Researcher: The surface this binder covers is a mostly helical patch where exposed aromatic rings sit among charged side chains. It belongs to a DnaA N-terminal domain-containing protein from Heyndrickxia.

Target sequence: MTHSKKIHTEKVGLWEEVLDELKLSLEPNAIKTWFSKATIDRLSENEMLVCAVNEFSADWIRKHFQADLEKAVCKVLDQKVRIHISVQSSK

Starting minibinder, 71 residues: QLDEDLEYFVEVLYNIVDYAEENSGDSWEELIDFMRYIFDNYIEDADEEEAEKYYEELQKIEEELYEKLNR

Predicted complex (target, then binder):
């Protein structure tokens, strides 16, 4: 029995692949403004959480980029994934 | 295309001000920090003249936000 199931770095690699896909349709300033400091978390096999830096950014992404983000993630993972957009915890 | 980028920058910042009015609570300092973060992104590739135009708009819009904070 193996016990090594935690691969923390897969989240970072996944986000970079998603950003690369978004660059095909979004302007560089949009990527820098809304996504470059955002993080992702996998909630389940078909649900992901994208955490924006603040509430305003989360609202903006929901209004303007939800479909683009879902399309990009679907392309990268080759499966339909629902995206929830939330806010990072700030200290 | 400075004019278009500047117009979008200004639009985003005014939407931050509008958001702050609707959510007159906890996040004013974070919103100011975010406006400055956006400014920093836009001037990364800008020369000094271009950066001054962005800075002039940032100062105007920050002042409007501070006025709203003071009621």
């Amino acid at each position: 029995m193996t016990h090594s199931k935690k691969i923390h770095t897969e989240k970072v690699g996944l986000w970079e692949e998603v950003l690369d896909e978004l660059k095909l349709s979004l302007e560089p300033n949009a990527i820098k403004t809304w996504f470059s400091k955002a993080t992702i978390d996998r909630l389940s096999e078909n649900e992901m959480l994208v955490c924006a830096v603040n509430e305003f950014s989360a609202d903006w992404i929901r209004k303007h980029f939800q479909a683009d983000l879902e399309k990009a993630v679907c392309k990268v993972l080759d499966q339909k994934v629902r995206i929830h957009i939330s806010v990072q915890s700030s200290k | 295309q400075l004019d278009e980028d500047l117009e979008y920058f200004v639009e985003v910042l005014y939407n931050i001000v509008d958001y702050a009015e609707e959510n007159s609570g906890d996040s004013w300092e974070e919103l100011i920090d975010f406006m400055r973060y956006i400014f920093d992104n836009y001037i990364e590739d800008a020369d000094e003249e271009e950066a001054e135009k962005y800075y002039e708009e940032l100062q105007k819009i920050e002042e409007e936000l501070y006025e709203k904070l003071n009621r």

Modeller: Every structure and outcome here is a computed prediction, with nothing measured. Each mutant is compared with the baseline, the best design so far.

Researcher: Take D5T, Y19T, F34Y and E44D. The binder's Asp5 lies near the target's Glu27, Tyr19 meets its Glu55 and Phe56, Phe34 its Trp34, Val53, Asn54 and Phe56, and Glu44 pairs with its Lys32. Does this mutant hurt binding?

Modeller: Yes, predicted binding suffers badly. No reliable complex emerges, so blame cannot be assigned.

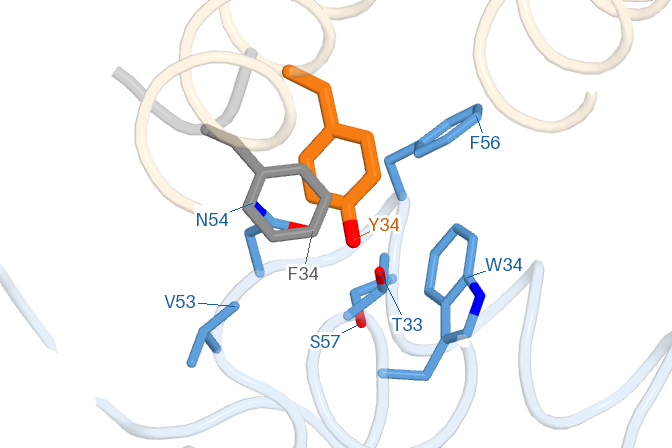
F34Y near the target's Trp34 and Phe56, with the old side chain gray, the new one orange and target residues blue. Dashes in these pictures mark polar contacts in a single prediction; only those that persist from model to model count as bonds in the text.

Researcher: The binder's Asn41 hydrogen-bonds to the backbone of the target's Lys32. Would you expect N41Q to help?

Modeller: No, predicted engagement seems unaffected. Glutamine rests against that lysine instead, and hydrogen bonds elsewhere are traded, perhaps evenly. The baseline stays.

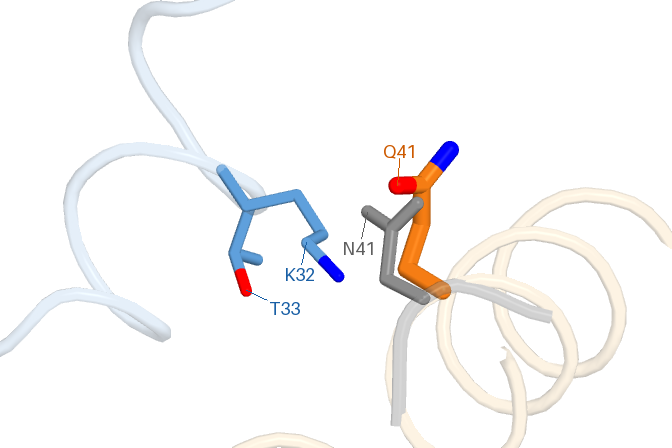
N41Q beside the target's Lys32 and Thr33.

Researcher: The binder's Leu31 grazes the target's Phe56. Does L31W tighten or loosen the modelled complex?

Modeller: Neither. Tryptophan reaches Phe56 properly, but the binder's Phe34, Tyr37 and Asn41 lose contacts, which may cancel the gain.

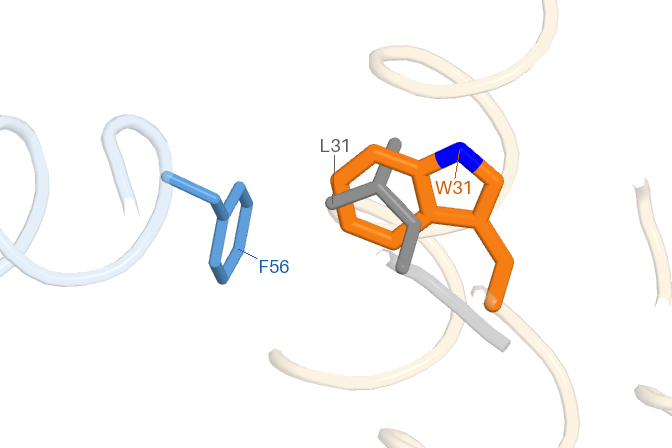
L31W beside the target's Phe56.

Researcher: Consider Y8I, N15V, E30S and D45W. The binder's Asn15 lies against the target's Phe56 and Trp60. Tyr8 only brushes the target's Trp34 and Trp60, Glu30 its Ser90, and Asp45 its Lys32. Weaker or stronger?

Modeller: Weaker, by prediction. Valine keeps both aromatic contacts, but the other three positions lose touch and the binder's Asn41 loses its hydrogen bond. New contacts from the binder's Asp26 apparently cannot compensate.

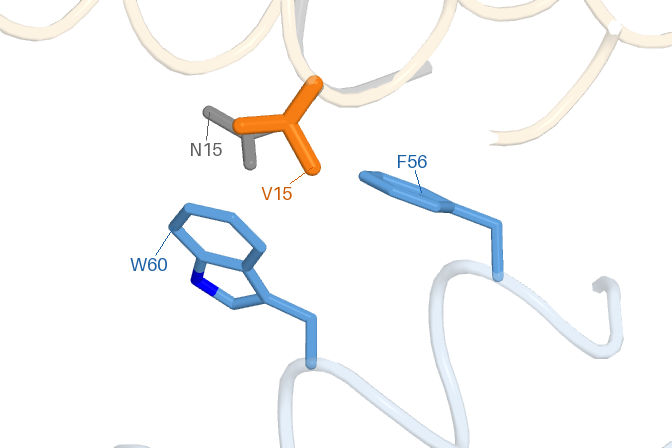
N15V against the target's Phe56 and Trp60.

Researcher: What about D5H, V12F, F34L and Y37T? Besides altering binder Asp5 and Phe34, they replace Val12, against the target's Trp34 and Trp60, and Tyr37, which hydrogen-bonds to its Lys32 and Ser36 and leans on its Lys37. Does binding suffer?

Modeller: Yes, heavily, in the prediction, with no trustworthy placement. Enlarging one central side chain while shrinking two may spoil the fit.

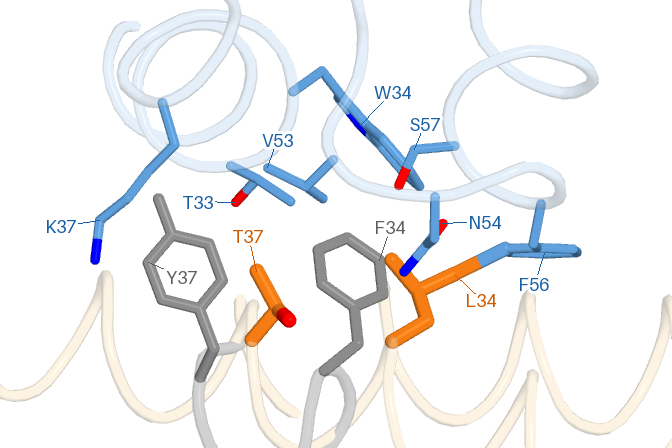
F34L and Y37T near the target's Trp34, Lys37 and Phe56.

Researcher: Would Y8F, I16F, F34I and Y42R help? Along with binder Tyr8 and Phe34, they replace Ile16, on the target's Phe56, and Tyr42, on its Asn29.

Modeller: No, they should greatly hinder engagement, and the predicted docking is uncertain. Losing the binder's Phe34 is a recurring suspect, though never yet alone.

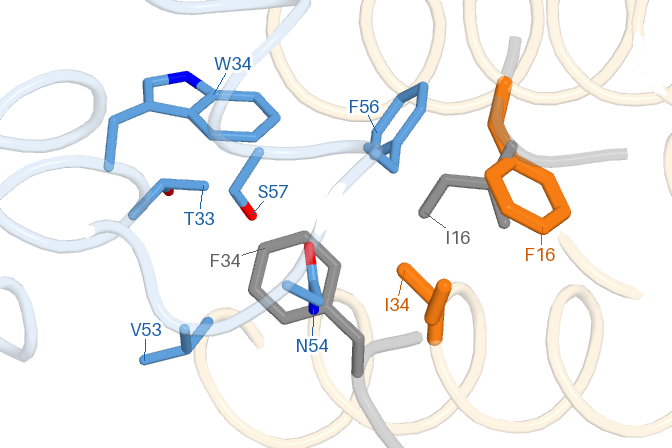
F34I and I16F near the target's Trp34 and Phe56.

Researcher: Y8F, I16V, Y37M and E44H alter the binder's lightly engaged Tyr8, its Ile16 packing, its Tyr37 hydrogen bonds and its Glu44 salt bridge. Tighter or looser?

Modeller: The modelled complex loosens. The new phenylalanine, valine and methionine touch the target's Asn29, Phe56 and Lys37 respectively, but histidine finds no steady partner. The lost hydrogen bonds and salt bridge plausibly contribute.

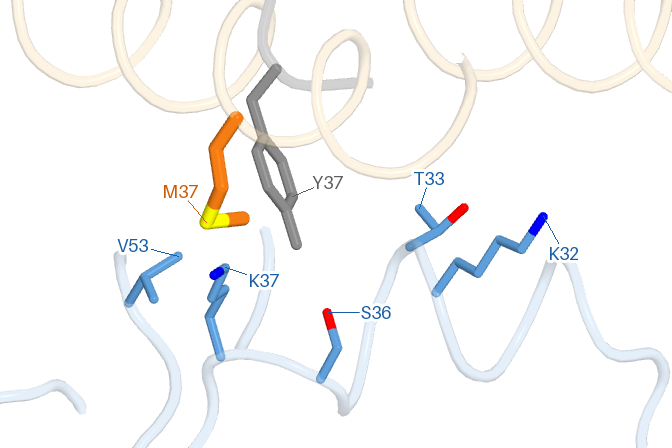
Y37M near the target's Lys32, Ser36 and Lys37.

Researcher: V12A, E30M, Y37L and E44K replace binder Val12 on the target's tryptophans, peripheral Glu30, hydrogen-bonding Tyr37 and salt-bridging Glu44. A weaker or stronger partner?

Modeller: Much weaker, it appears, with no dependable predicted arrangement. Reduced packing and a positive charge facing the target's Lys32 could both matter.

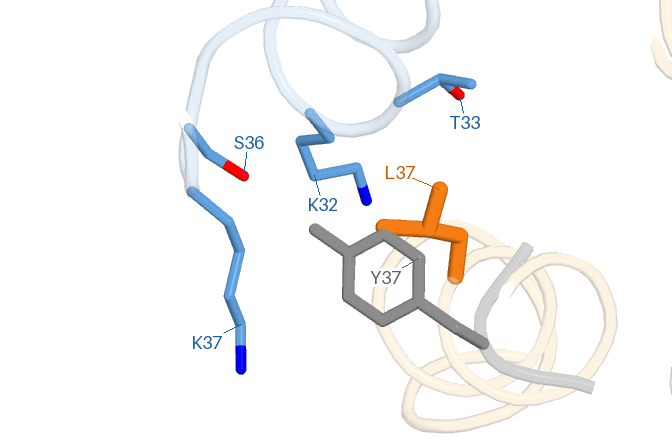
Y37L, overlaid on the baseline pose, near the target's Lys32 and Lys37.

Researcher: Does F34L alone hurt? The binder's ring there spans the target's Trp34, Val53, Asn54 and Phe56.

Modeller: Yes, predicted binding suffers. Leucine retains only Phe56, and the binder's Asn15 loses its hold on that ring. Hydrophobicity seems insufficient here without the breadth of phenylalanine.

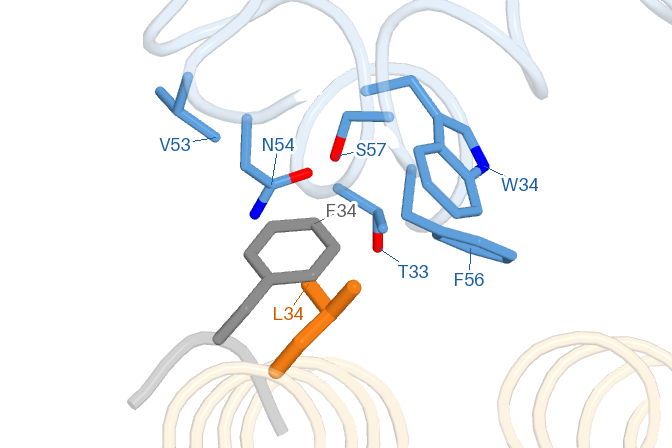
F34L among the target's Trp34, Val53, Asn54 and Phe56.

Researcher: Would you expect N41L to help? It replaces the binder asparagine bonded to the backbone of the target's Lys32.

Modeller: Yes, it should help predicted binding. Leucine nestles against the target's Lys32 and Lys37, whose long hydrocarbon stems probably suit it better than polar asparagine or glutamine. Some contacts elsewhere go, while the binder's Tyr8 gains the target's Glu27 and Ala30. This becomes the baseline.

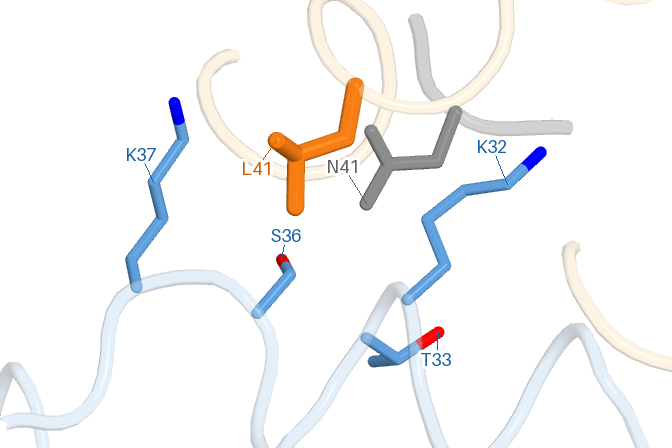
N41L beside the target's Lys32 and Lys37.

Researcher: Next come D5S, Y8I, I38M and Y42F. Binder Asp5 now hydrogen-bonds to the target's Asn29, Tyr8 to its Trp34 and Tyr42 to its Thr33, which Ile38 just skims. Tighter or looser?

Modeller: The modelled complex loosens greatly, and the binder shifts. Serine keeps its bond and methionine reaches Thr33, but both tyrosine hydrogen bonds vanish. Isoleucine hardly touches the target where the binder's Tyr8 covered Glu27, Asn29 and Ala30, a plausible cost.

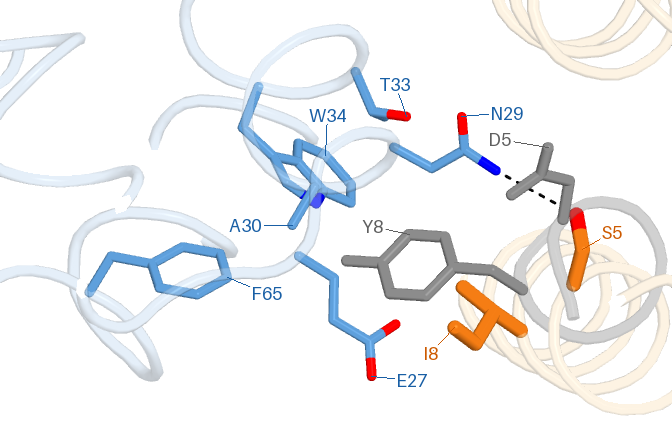
Y8I and D5S near the target's Glu27, Asn29 and Trp34.

Researcher: The binder's Tyr42 contacts the target's Asn29, Lys32 and Thr33. Is Y42P weaker or stronger?

Modeller: Far weaker, by prediction, with no convincing complex. Proline removes the ring and lacks a backbone amide hydrogen, so it may also distort the second helix.

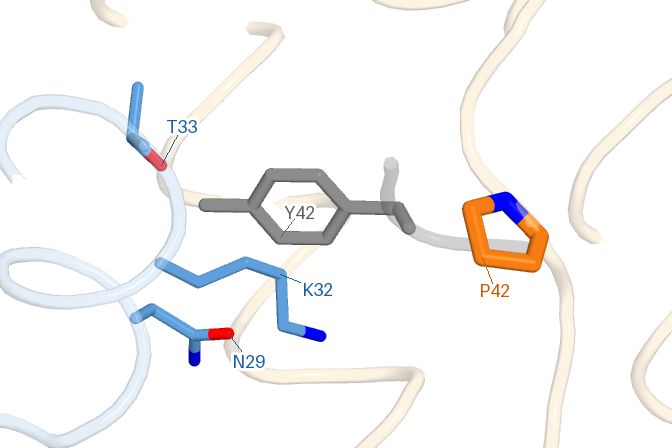
Y42P, overlaid on the baseline pose, near the target's Asn29, Lys32 and Thr33.

Researcher: Does I16P hurt? The binder's Ile16 sits against the target's Phe56.

Modeller: Yes, predicted binding suffers severely, and placement becomes unreliable. Proline probably disrupts the first helix, so this says little about the best side-chain size.

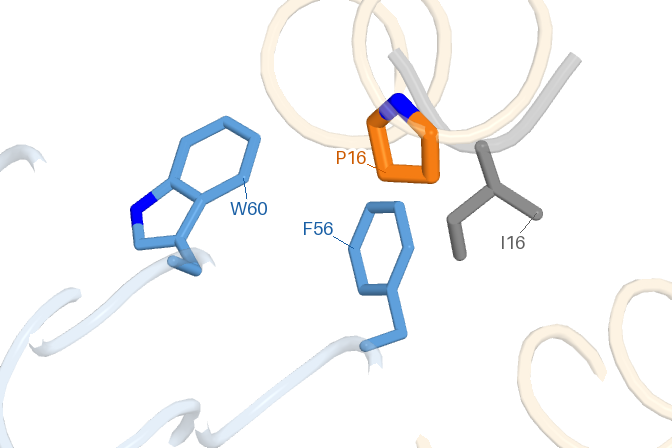
I16P, overlaid on the baseline pose, near the target's Phe56 and Trp60.

Researcher: Would D5S alone help? The binder's Asp5 both touches and hydrogen-bonds to the target's Asn29.

Modeller: Yes, the prediction improves. Serine preserves the hydrogen bond without a negative charge, perhaps easing repulsion from the target's Glu27. It joins N41L in the baseline.

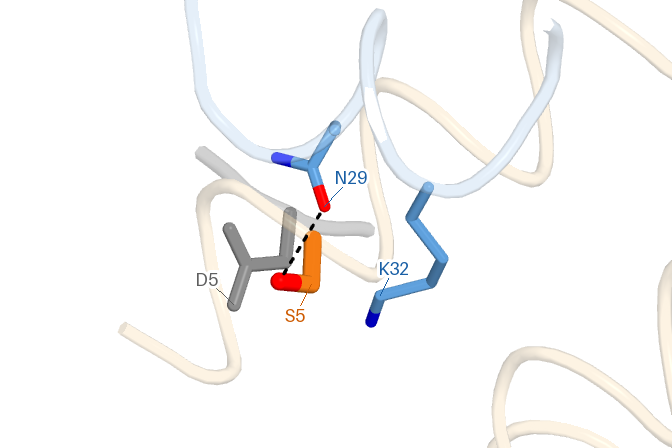
D5S near the target's Asn29 and Lys32.

Researcher: Y8E, F34L, Y42L and E44K remove the binder's rings at the target's Ala30, Phe56 and Lys32, plus a salt bridge now made with its Lys37. Tighter or looser?

Modeller: Far looser, with no credible modelled complex. F34L was already unfavorable alone, and the new charges may face like charges on the target's Glu27 and Lys37.

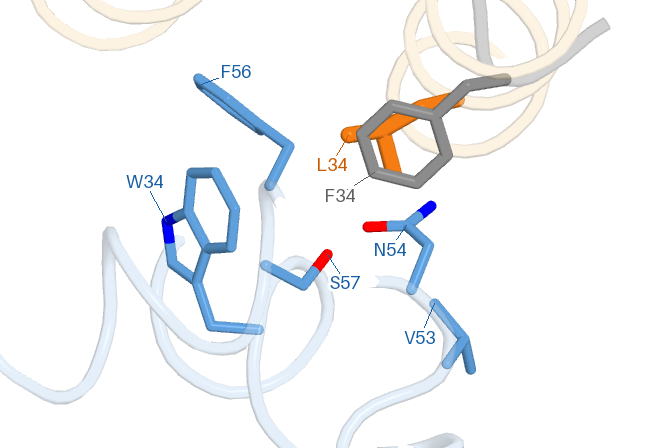
F34L near the target's Trp34, Asn54 and Phe56.

Researcher: Take N15A, I16A, Y19W and K53R. Binder Asn15 touches the target's Trp60, Ile16 and Tyr19 touch its Phe56, and Lys53 has no steady partner. Weaker or stronger?

Modeller: Stronger, the prediction suggests. Both alanines meet the target's Phe56, with binder Ala15 also on its Trp60. The new tryptophan covers the target's Glu55 and Phe56 and hydrogen-bonds to its Asp59, while arginine stays unengaged. Small side chains may let the target's rings approach the helix, but no change can be credited separately. All four enter the baseline.

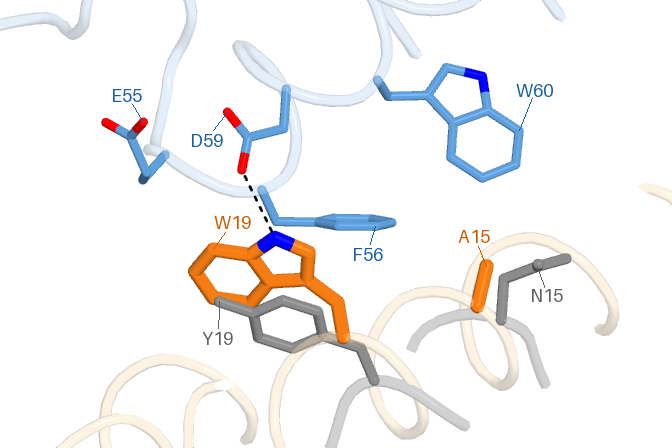
Y19W and N15A near the target's Glu55, Phe56, Asp59 and Trp60.

Researcher: The binder's Trp28 makes no lasting target contact. Does W28Y hurt?

Modeller: No, it's predicted to be essentially neutral. Tyrosine also stays clear of the target, which probably explains the indifference.

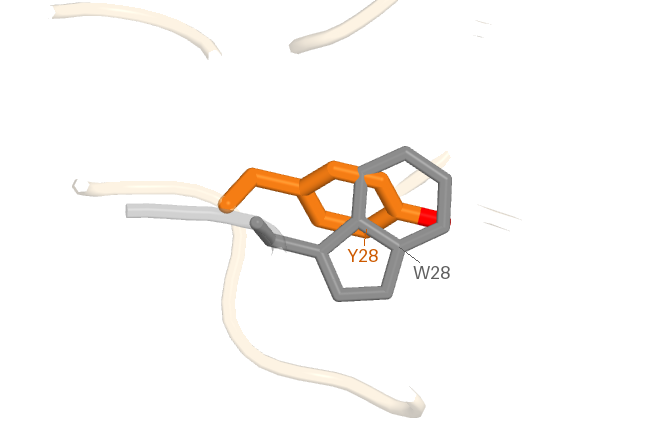
W28Y, with no target residue close enough to draw.

Researcher: Would Y8N, Y37R, Y42E and E44D help? Binder Tyr8 bonds to the target's Trp34, Tyr37 rests on its Lys37 and Val53, Tyr42 on its Lys32, and Glu44 pairs with its Lys37.

Modeller: No, predicted engagement falls sharply. Asparagine and glutamate merely brush the target, while arginine and aspartate lose steady contact. These polar replacements apparently cannot match the rings' packing or glutamate's reach.

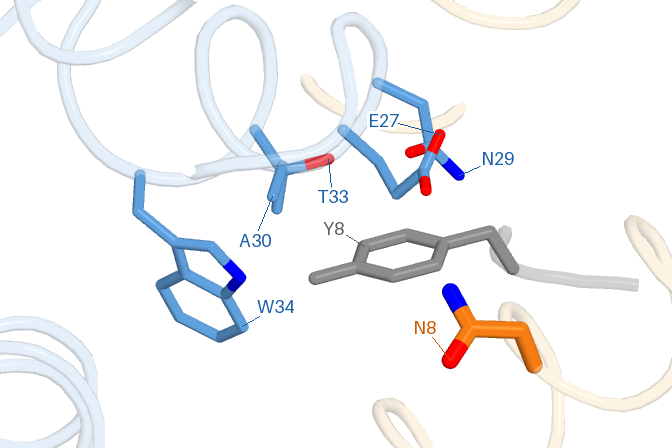
Y8N near the target's Glu27, Asn29 and Trp34.

Researcher: The binder's Tyr42 leans on the target's Lys32 and hydrogen-bonds to its Thr33. Does Y42F tighten or loosen things?

Modeller: Neither; the modelled complex fares about the same. Phenylalanine keeps the Lys32 packing, so the hydroxyl seems dispensable. The baseline retains tyrosine.

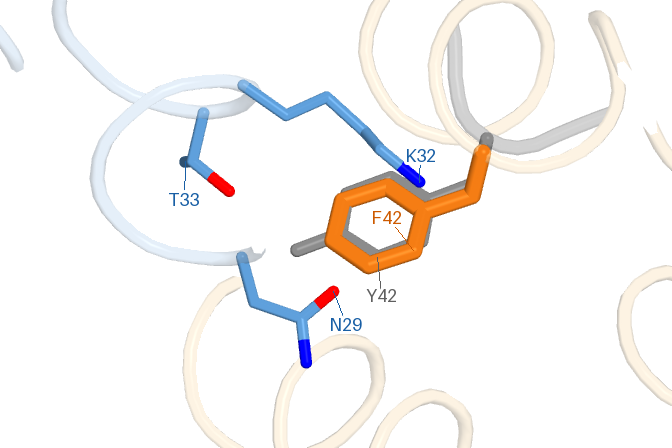
Y42F near the target's Asn29, Lys32 and Thr33.

Researcher: Which design comes out best?

Modeller: The one carrying D5S, N15A, I16A, Y19W, N41L and K53R, predicted to be far better than the start, with a confidently modelled interface.

Final sequence: QLDESLEYFVEVLYAAVDWAEENSGDSWEELIDFMRYIFDLYIEDADEEEAERYYEELQKIEEELYEKLNR

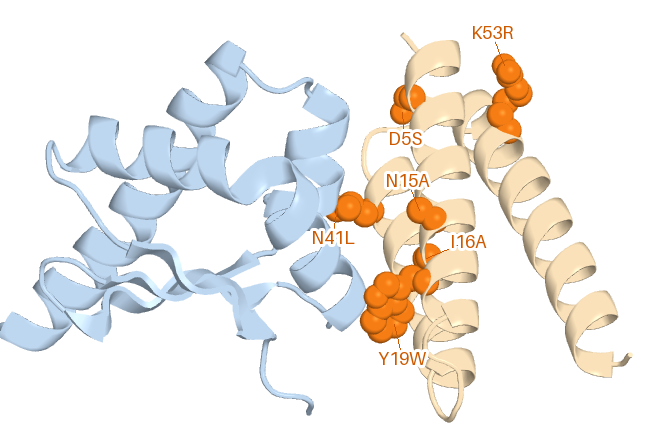
The final complex, with the target pale blue, the binder pale orange and changed side chains as orange spheres.

Researcher: So what does this target want from a binder?

Modeller: The predictions favor covering its exposed rings and lysine stems. On the binder's first helix, that means uncharged Ser5 bonding to the target's Asn29, Tyr8 and Val12 at its Trp34, and small Ala15 and Ala16 with large Trp19 around its Phe56, a trio supported only as a group.

On the second helix, they favor Phe34 against the target's Phe56, Leu41 between its Lys32 and Lys37, and an aromatic ring at position 42. Binder Tyr37 and Glu44, both at the target's Lys37, look worth keeping, though neither was changed alone. The predictions argue against proline in these helices, leucine at binder position 34, stripping several interface rings together and, more tentatively, placing like charges opposite the target's Glu27 or lysines.